A binder for this site has to cover a largely hydrophobic stretch of helices while accommodating the charged side chains around it. Burying nonpolar surface pays only when the shapes match, and a polar group stripped of water needs a partner in exchange. The target is an ANK_REP_REGION domain-containing protein from Spiruromorpha, possibly just one domain of it, and the binder is a 94-residue minibinder. Every structure and binding effect described here is a computational prediction, not a measurement.

Target sequence: MSTASDTYLYEKQFLLSAERGDIGSVRKLLEFYKCTDAFNINCLDPLGRSALHIAVENENIELIELLLDHNIETGDAILYAIVEENVEAVEILLEHLEKIGKFNPEVSFAAFVACALLKSCRYLLCSDALPS

Starting binder: NLNLEPILDVIQRVLAESKKRRPNLPGMKPDVRREGDRIIIEITQYDESSGITYFIRIEIDKNGNVEVETQNERHAEIFKRMVKRQLKKIAAKR

In silico complex, binder last:
């Protein structure tokens, strides 16, 4: 049975592995959590970031997908993806939000709007439609 | 100054395509139009489960000024900053 200090150690290891992009260690800790419920996968680092926020800030798509496959809470991580202007992360998070329930309609709406606007800008930047 | 016509055209097309790719968002209603020297983007989403209509209104003028109105002020601030930064990139192109 885990003690409070053991829980804290697992949470620290989980967040550190996410920060390092160590997919193997994160996967092992997620499997341990699934079997034992030994720590909170939604724990926050001293900056208030969950593992998902860390993955989004580091643009680590593989880690994002791994964490979402284990149903980590998304919270406001999609806003971080919007700030990073990472269309792929926004789309992955939006698709996940639709999959996991009827939806969180406010967040799903924000994600859709952001994705559409970022794609519009990406098209305009790659287009020769505005000669000068 | 921004050339508003290509920007309007692209936003209209991308919103139409994005809506088709996400049929799970019934009740989504985009309205993108030009009013003089401004582009107006209004998007609403009625959510039957909560009875709430979510909305966003974005105004872009030819000088790159952006105003955003939505029910969530944090979202409004993020969108305003994002859109302004994107417009600066577009204006700087060529």
């Amino acid at each position: 049975m885990s003690t409070a200090s053991d829980t804290y150690l697992y949470e620290k290891q989980f967040l550190l592995s996410a920060e390092r992009g160590d997919i193997g260690s994160v996967r092992k800790l997620l499997e341990f959590y699934k079997c034992t419920d030994a720590f909170n996968i939604n724990c926050l680092d001293p900056l208030g970031r969950s593992a998902l926020h860390i993955a989004v800030e580091n643009e680590n798509i593989e880690l994002i997908e791994l964490l979402l496959d284990h149903n980590i809470e998304t919270g406001d991580a999609i806003l971080y993806a919007i700030v990073e202007e990472n269309v792929e992360a926004v789309e992955i998070l939006l698709e996940h939000l639709e999959k996991i329930g009827k939806f969180n309609p406010e967040v799903s709406f924000a994600a859709f709007v952001a994705c559409a606007l970022l794609k519009s800008c990406r098209y305009l930047l790659c287009s020769d439609a505005l000669p000068s | 100054n921004l050339n508003l016509e290509p920007i309007l055209d692209v936003i209209q097309r991308v919103l139409a395509e994005s809506k088709k790719r996400r049929p799970n968002l019934p009740g989504m209603k985009p309205d993108v139009r030009r009013e003089g020297d401004r582009i107006i983007i209004e998007i609403t989403q009625y959510d039957e489960s909560s009875g709430i209509t979510y909305f966003i209104r974005i105004e872009i003028d030819k000088n790159g000024n952006v105003e955003v109105e939505t029910q969530n002020e944090r979202h409004a601030e993020i969108f305003k900053r994002m859109v302004k930064r994107q417009l600066k990139k577009i204006a700087a192109k060529r």

The binder presents two helices and the face of a small sheet to the target. Each variant mutates the binder and is compared with the baseline, meaning the best design so far.

## Variant 1: R13N, K89D

Against the baseline, R13N with K89D likely ties on binding. Position 13, in the binder's first helix, has no lasting target contact either way. In the second helix, Asp89 still rests against target Leu125 but gives up lysine's salt bridge to target Glu85. That bridge appears dispensable, perhaps because water competes for exposed charges. The starting design remains the baseline.

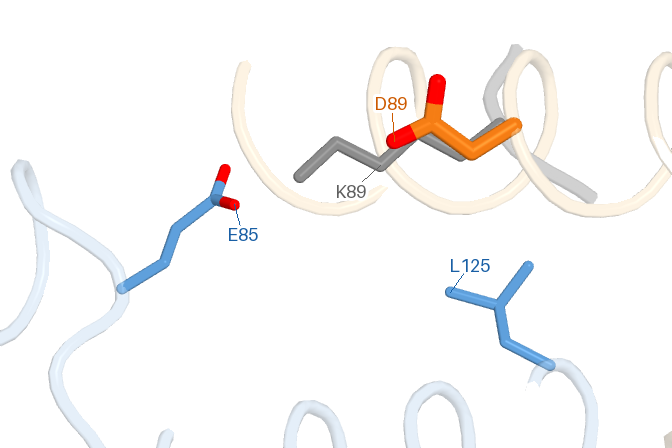
K89D beside target Glu85 and Leu125, with the old side chain gray, the new one orange and target residues blue. Dashes in these pictures mark polar contacts in a single prediction; some don't hold up in repeat predictions, and the text doesn't count them.

## Variant 2: P6Y, K93R

The predicted affinity with P6Y and K93R roughly equals the baseline's. Binder Pro6 only grazes target Leu124, whereas tyrosine lies against target Leu124, Ser127, Leu130 and Pro131 and hydrogen-bonds to Ser127. Binder Arg93 keeps lysine's hydrogen bonds to the target backbone at Leu125 and Ser127, but not at Leu124. Extra contact need not mean better predicted binding, and neither mutation is kept.

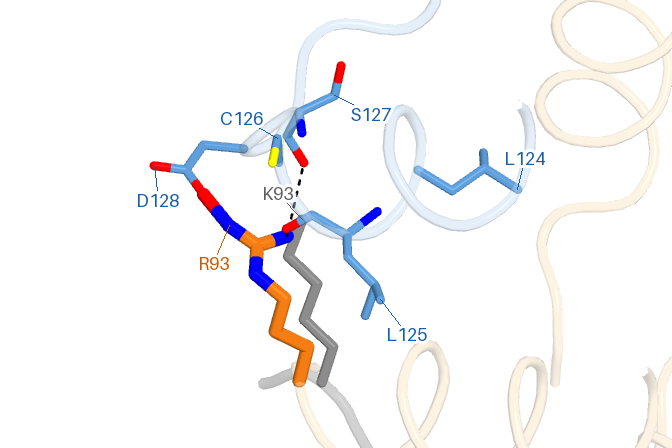
K93R beside target residues Leu124 through Asp128.

## Variant 3: D47E, R74A

In terms of predicted binding, D47E with R74A is neither a gain nor a loss. On the binder's second strand, Glu47 meets target Pro105 as aspartate does. Alanine at binder position 74 gives up a salt bridge to target Asp76 and contact with target Leu79, suggesting that this arginine contributes little. The baseline stands.

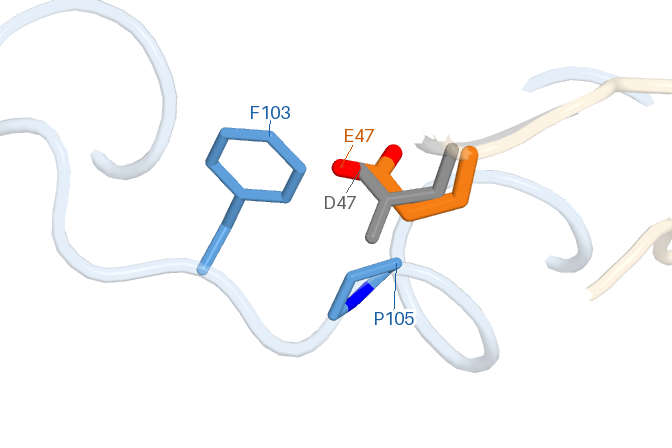
D47E near target Phe103 and Pro105.

## Variant 4: P23L, A92K, K93R

For the variant carrying P23L, A92K and K93R, binding probably improves. Binder Leu23, ending the first helix, brushes target Phe112, which proline does not reach. Binder Lys92 finds no steady partner, and Arg93 retains contact and a backbone hydrogen bond with target Leu125. Meanwhile, binder Arg22 loses its salt bridge to target Glu98, and binder Ile90 leaves target Leu125.

These contacts do not explain the gain well. Since K93R also appears in a tie, the other mutations are the likelier contributors, though neither is isolated. All three enter the baseline.

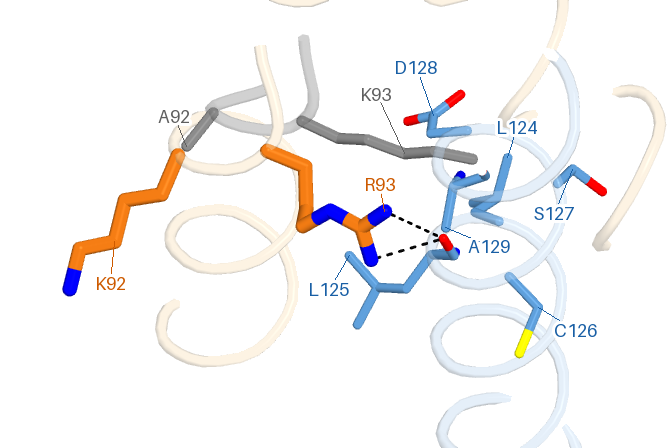
K93R and A92K beside target residues Leu124 through Ala129.

## Variant 5: N72E, Q86P

The modelled interface after N72E and Q86P is far less stable, and no reliable bound arrangement emerges. In the baseline, the binder's loop residue Asn72 hydrogen-bonds to target Glu106, while binder Gln86 hydrogen-bonds to target Glu85 and touches target Leu118 and Cys121. Glutamate could repel Glu106, and proline, lacking a backbone NH, could disrupt the second helix. Both are discarded.

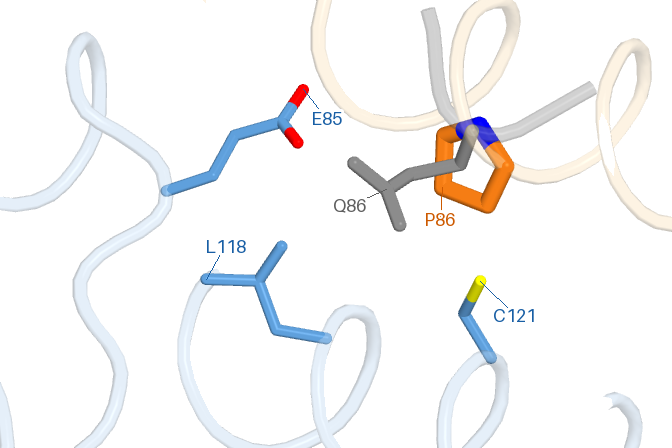
Q86P near target Glu85, Leu118 and Cys121.

## Variant 6: D47F, H75Y

D47F with H75Y likely draws level with the baseline on binding. Binder Phe47 adds target Phe103 to its contact with Pro105. Binder Tyr75 sits against target Leu79, Glu106 and Ala110, just as histidine does, although binder Ile78 slips off target Leu79. Both positions seem to accept an aromatic ring without net benefit, so the baseline is unchanged.

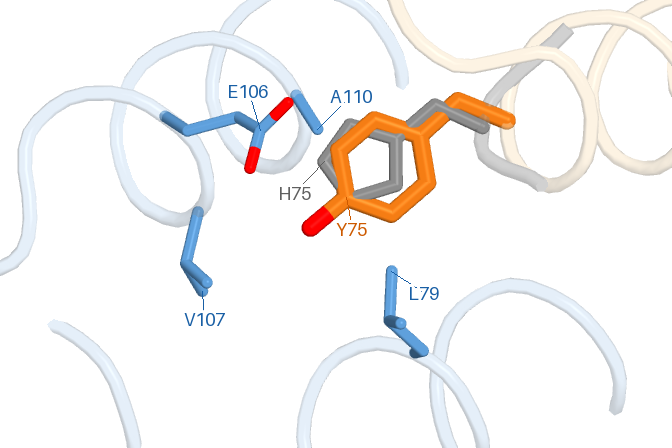
H75Y among target Leu79, Glu106, Val107 and Ala110.

## Variant 7: V14Q, I58Y, M82D

The affinity expected from V14Q, I58Y and M82D trails the baseline's by a wide margin, with no trustworthy placement of the binder. Originally, binder Met82 nestles against target Ala114, Leu117 and Leu118, where a carboxylate would be costly to bury. Binder Val14 meets target Ala116 and Ser120, and Ile58 skims target Leu117, so added polarity or bulk there could also hurt. All three are dropped.

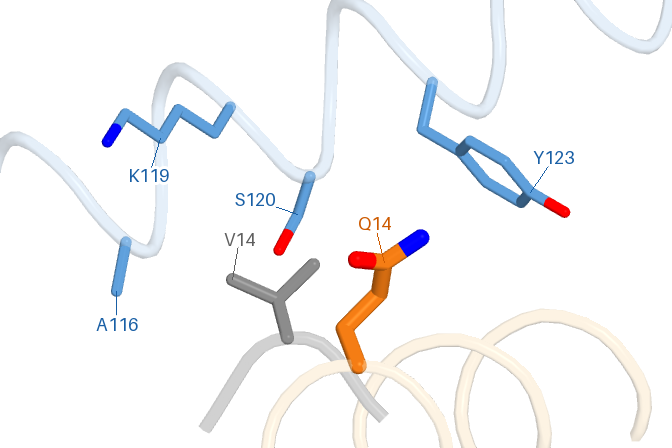
V14Q laid onto the earlier design's pose, near target Ala116, Lys119, Ser120 and Tyr123.

## Variant 8: I56L, K89H

For predicted binding, I56L with K89H is a step backward, and the binder docks differently. On its third strand, Ile56 contacts target Phe109 and Val113, whereas leucine only grazes target Leu117, Ser120 and Leu124. Binder His89 loses lysine's contacts with target Glu85 and Leu125. With the whole binder displaced, neither mutation can be singled out, and neither is kept.

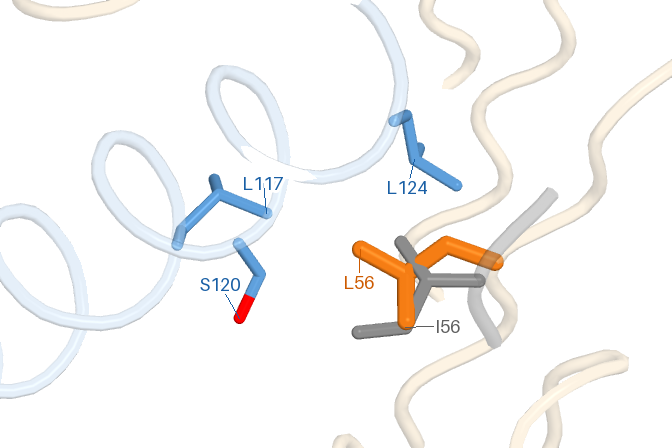
I56L near target Leu117, Ser120 and Leu124, with the old binder laid onto the new pose.

## Variant 9: R13E, I56L, R93K

With R13E, I56L and R93K, binding probably deteriorates. Binder Glu13 loses arginine's faint touch on target Tyr123, Leu56 keeps target Val113 but not Phe109, and Lys93 lacks the hydrogen bond to the backbone of target Leu125. Binder Phe79 also leaves target Leu117. New contacts along the first helix apparently fail to compensate, and the baseline holds.

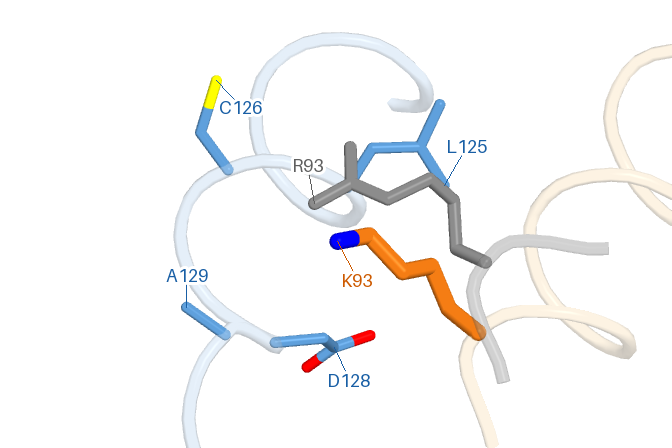
R93K near target Leu125, Cys126, Asp128 and Ala129.

## Variant 10: R13K, N72D, I90Y

After R13K, N72D and I90Y, the interface is predicted to be much less stable, and the binder's position becomes uncertain. R13K conserves charge at a marginal contact. Binder Asp72, however, replaces a hydrogen-bond donor to target Glu106 with a like charge, and tyrosine may be too large where binder Ile90 meets target Cys121 and Leu124. The variant is set aside.

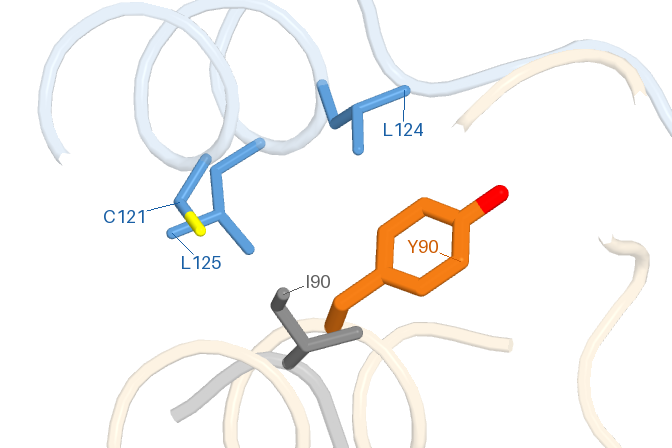
I90Y beside target Cys121, Leu124 and Leu125.

## Variant 11: I7D, Q86F

Against the baseline, I7D with Q86F likely loses on binding. Binder Asp7, early in the first helix, gives up isoleucine's contact with target Leu124. Binder Phe86 still touches target Cys121, but loses target Leu118 and cannot hydrogen-bond to target Glu85. Binder Val10 and Ile90 shed contacts too, suggesting a wider loosening. Neither mutation is retained.

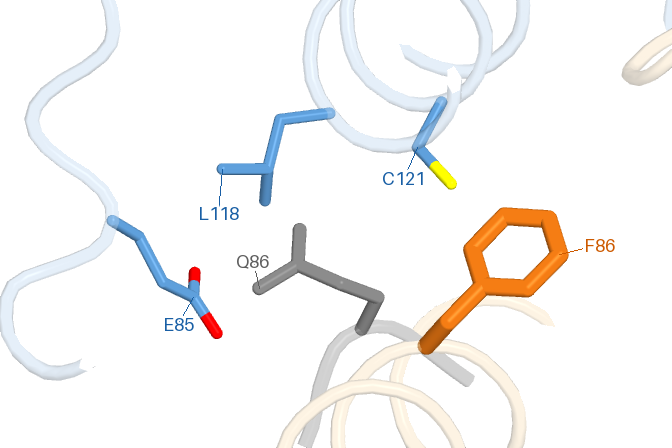
Q86F near target Glu85, Leu118 and Cys121.

## Variant 12: P6E, R21A, R74E

The computed affinity with P6E, R21A and R74E about matches the baseline's. Binder Glu6 settles against target Leu124, and Ala21 removes a positive charge near target Lys119. Binder Glu74 forfeits the salt bridge to target Asp76 and only brushes target Leu79. The effects may cancel, but a second tie without Arg74 suggests that its bridge is optional. The baseline stays.

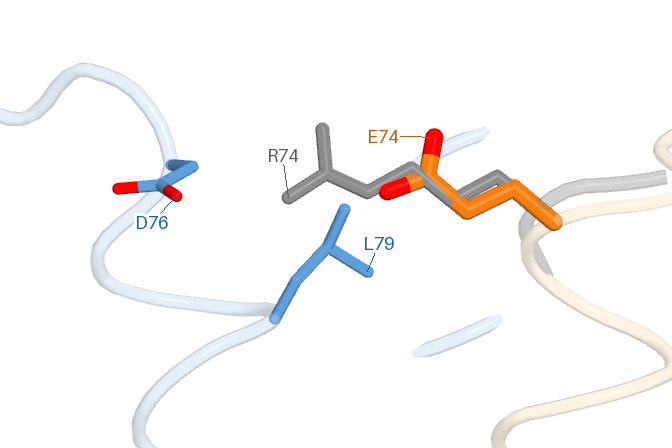
R74E near target Asp76 and Leu79.

## Variant 13: I58M, R85L

In predicted binding, I58M with R85L is a large step backward, and the binder adopts another pose. Its Met58 grazes target Val113 instead of Leu117. Binder Leu85 has no steady contact, whereas arginine forms a salt bridge with target Glu85 and hydrogen-bonds to the backbone of target Val83. Those links may help position the second helix, though I58M could share the blame. Both are rejected.

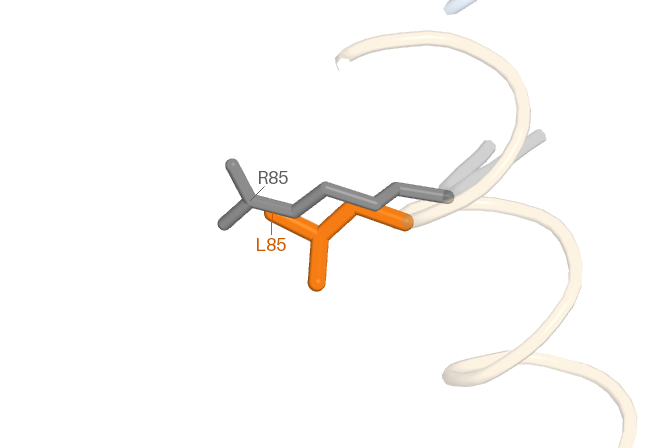
R85L with the old binder laid onto the new pose, where no target residue is close enough to draw.

## Variant 14: F79Y, R85K

For F79Y with R85K, binding probably deteriorates sharply, and no dependable complex is modelled. Binder Phe79 normally fits against target Ala110, Val113, Ala114 and Leu117, whose side chains offer a tyrosine hydroxyl no partner. Binder Lys85 preserves the charge but lacks arginine's reach and broad hydrogen-bonding group. Either seemingly conservative change could be responsible, and the baseline keeps both original residues.

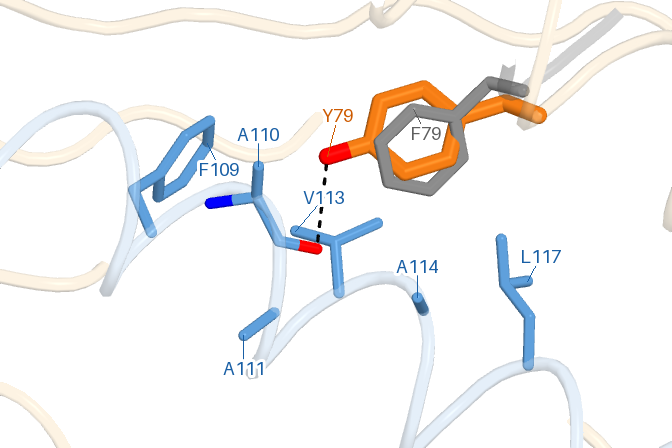
F79Y among target Phe109, Ala110, Val113, Ala114 and Leu117.

## Variant 15: I11V, N72S

The interface after I11V and N72S is computed to be far less stable. Binder position 11 skims target Ser120 with either side chain, but the shorter Ser72 loses the hydrogen bond to target Glu106. Since serine is neutral, repulsion cannot explain every setback involving position 72. The asparagine's own geometry may matter, although it is never mutated alone here. The baseline is retained.

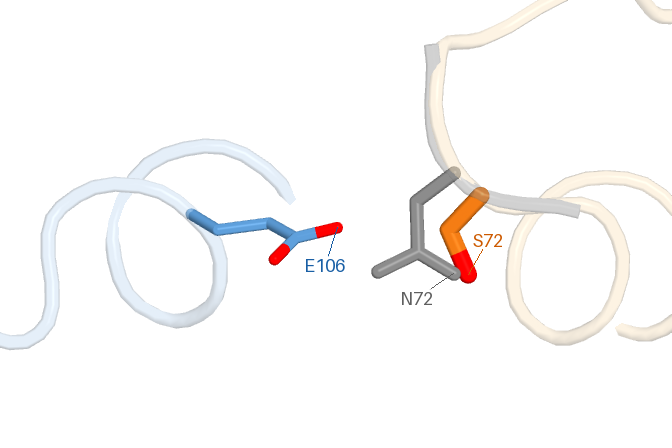
N72S beside target Glu106.

## Variant 16: I7D, V14L

Against the baseline, I7D with V14L likely wins on binding. Binder Asp7 this time stays against target Leu124, and the longer Leu14 keeps target Ser120 while trading Ala116 for Tyr123. Binder Ile11, Leu15 and Ser18 gain contacts with target Leu124, Leu117 and Ala116, respectively, while binder Val10 loses some. The first helix may simply seat better. I7D also appears in a losing variant, making V14L the more plausible contributor, but both are carried forward.

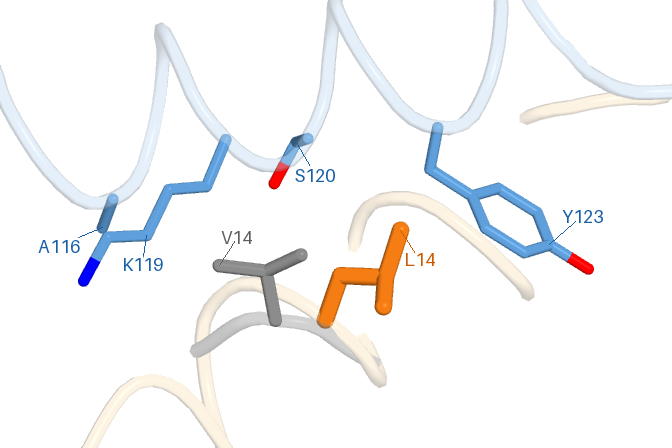
V14L near target Ala116, Lys119, Ser120 and Tyr123.

## Variant 17: I56H, I78L

The predicted affinity with I56H and I78L falls far below the baseline's, and the binder cannot be placed with confidence. Histidine brings a polar ring to where binder Ile56 meets target Phe109 and Val113. Leucine moves the branch point of binder Ile78, which fits against target Leu79, Ile82 and Val83. Polarity, shape or both could be at fault, and neither mutation is kept.

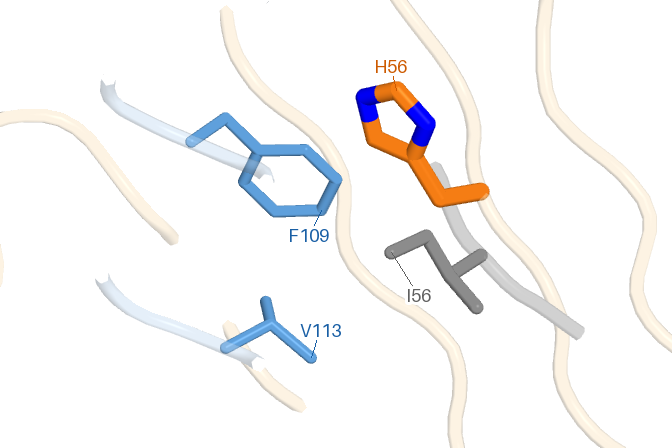
I56H laid onto the earlier design's pose, beside target Phe109 and Val113.

## Variant 18: L25M, F79I, I90V

In terms of predicted binding, L25M, F79I and I90V together are a setback. In a binder loop, Met25 adds target Phe103 and Ser108 to its contact with Phe112. However, binder Ile79 only skims the patch that phenylalanine fills, and Val90 keeps target Leu125 but loses Leu124. The smaller side chains probably leave gaps that outweigh the new contacts, so the baseline stands.

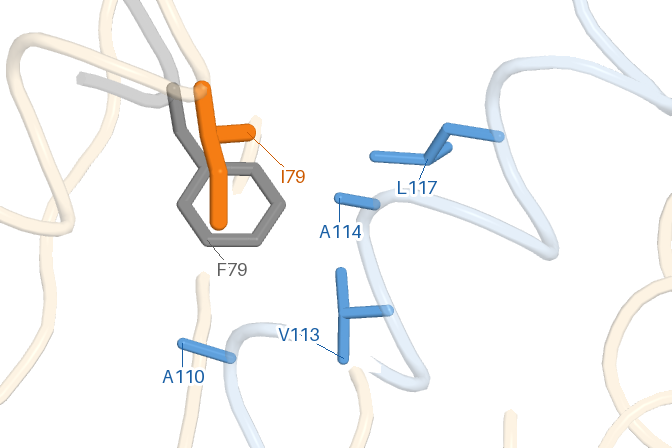
F79I near target Ala110, Val113, Ala114 and Leu117.

## Variant 19: K19L, I56L

With K19L and I56L, binding probably improves, and the pose shifts. Binder Lys19 only brushes target Phe112, whereas leucine lays a nonpolar side chain against target Ala116, Leu117 and Ser120. Binder Leu56 keeps target Phe109 but loses Val113. Binder Asp7 moves to target Pro131, and Val10 to target Ala129 and Leu130. Because I56L appears in two losing variants, K19L is the likelier source of the gain, though it is not isolated. Both are adopted.

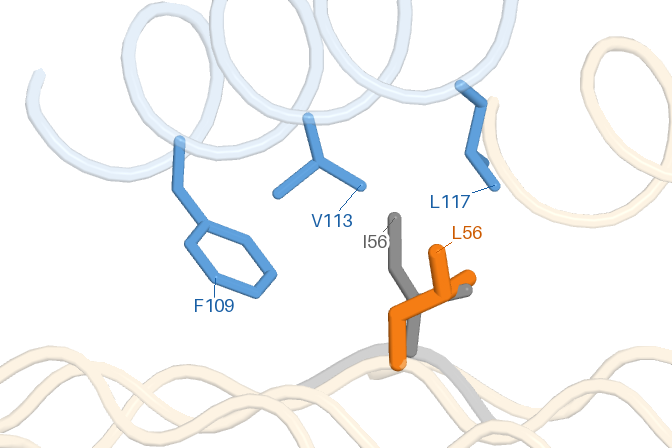
I56L near target Phe109, Val113 and Leu117.

## What the target asks of a binder

Variant 19 is the best design overall, combining I7D, V14L, K19L, P23L, I56L, A92K and K93R. It is predicted to bind far better than the starting design, with a confidently modelled interface.

Final binder: NLNLEPDLDVIQRLLAESLKRRLNLPGMKPDVRREGDRIIIEITQYDESSGITYFLRIEIDKNGNVEVETQNERHAEIFKRMVKRQLKKIAKRR

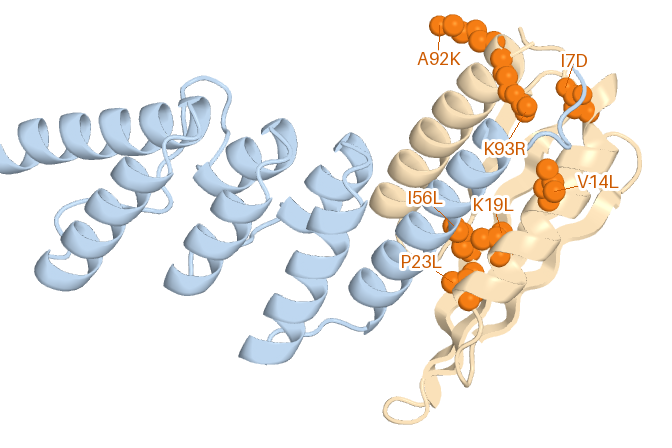
The final complex, with the target pale blue, the binder pale orange and side chains that differ from the start as orange spheres.

The predictions favor a closely fitted hydrophobic center. In the binder's second helix, this means phenylalanine at 79 against target Ala110, Val113, Ala114 and Leu117, flanked by Ile78 and Met82, with Ile90 farther along. The sheet covers target Phe109 with binder Met28, Ile43, Tyr54 and an aliphatic residue at 56. Each predicted gain includes a new leucine in the first helix, at 14, 19 or 23, and these finally line the target from Phe112 to Leu124.

Among polar contacts, the predictions favor keeping binder Asn72 against target Glu106, and binder Arg85 and Gln86 against target Glu85. The salt bridges from binder positions 74 and 89 look optional, and positions 6 and 47 seem tolerant. Because every variant combines mutations, these assignments remain inferences. The changes to avoid, on these predictions, are charged or polar groups in the hydrophobic center, a smaller side chain at 79, proline within the second helix, and even conservative replacements for the binder's Asn72 and Arg85.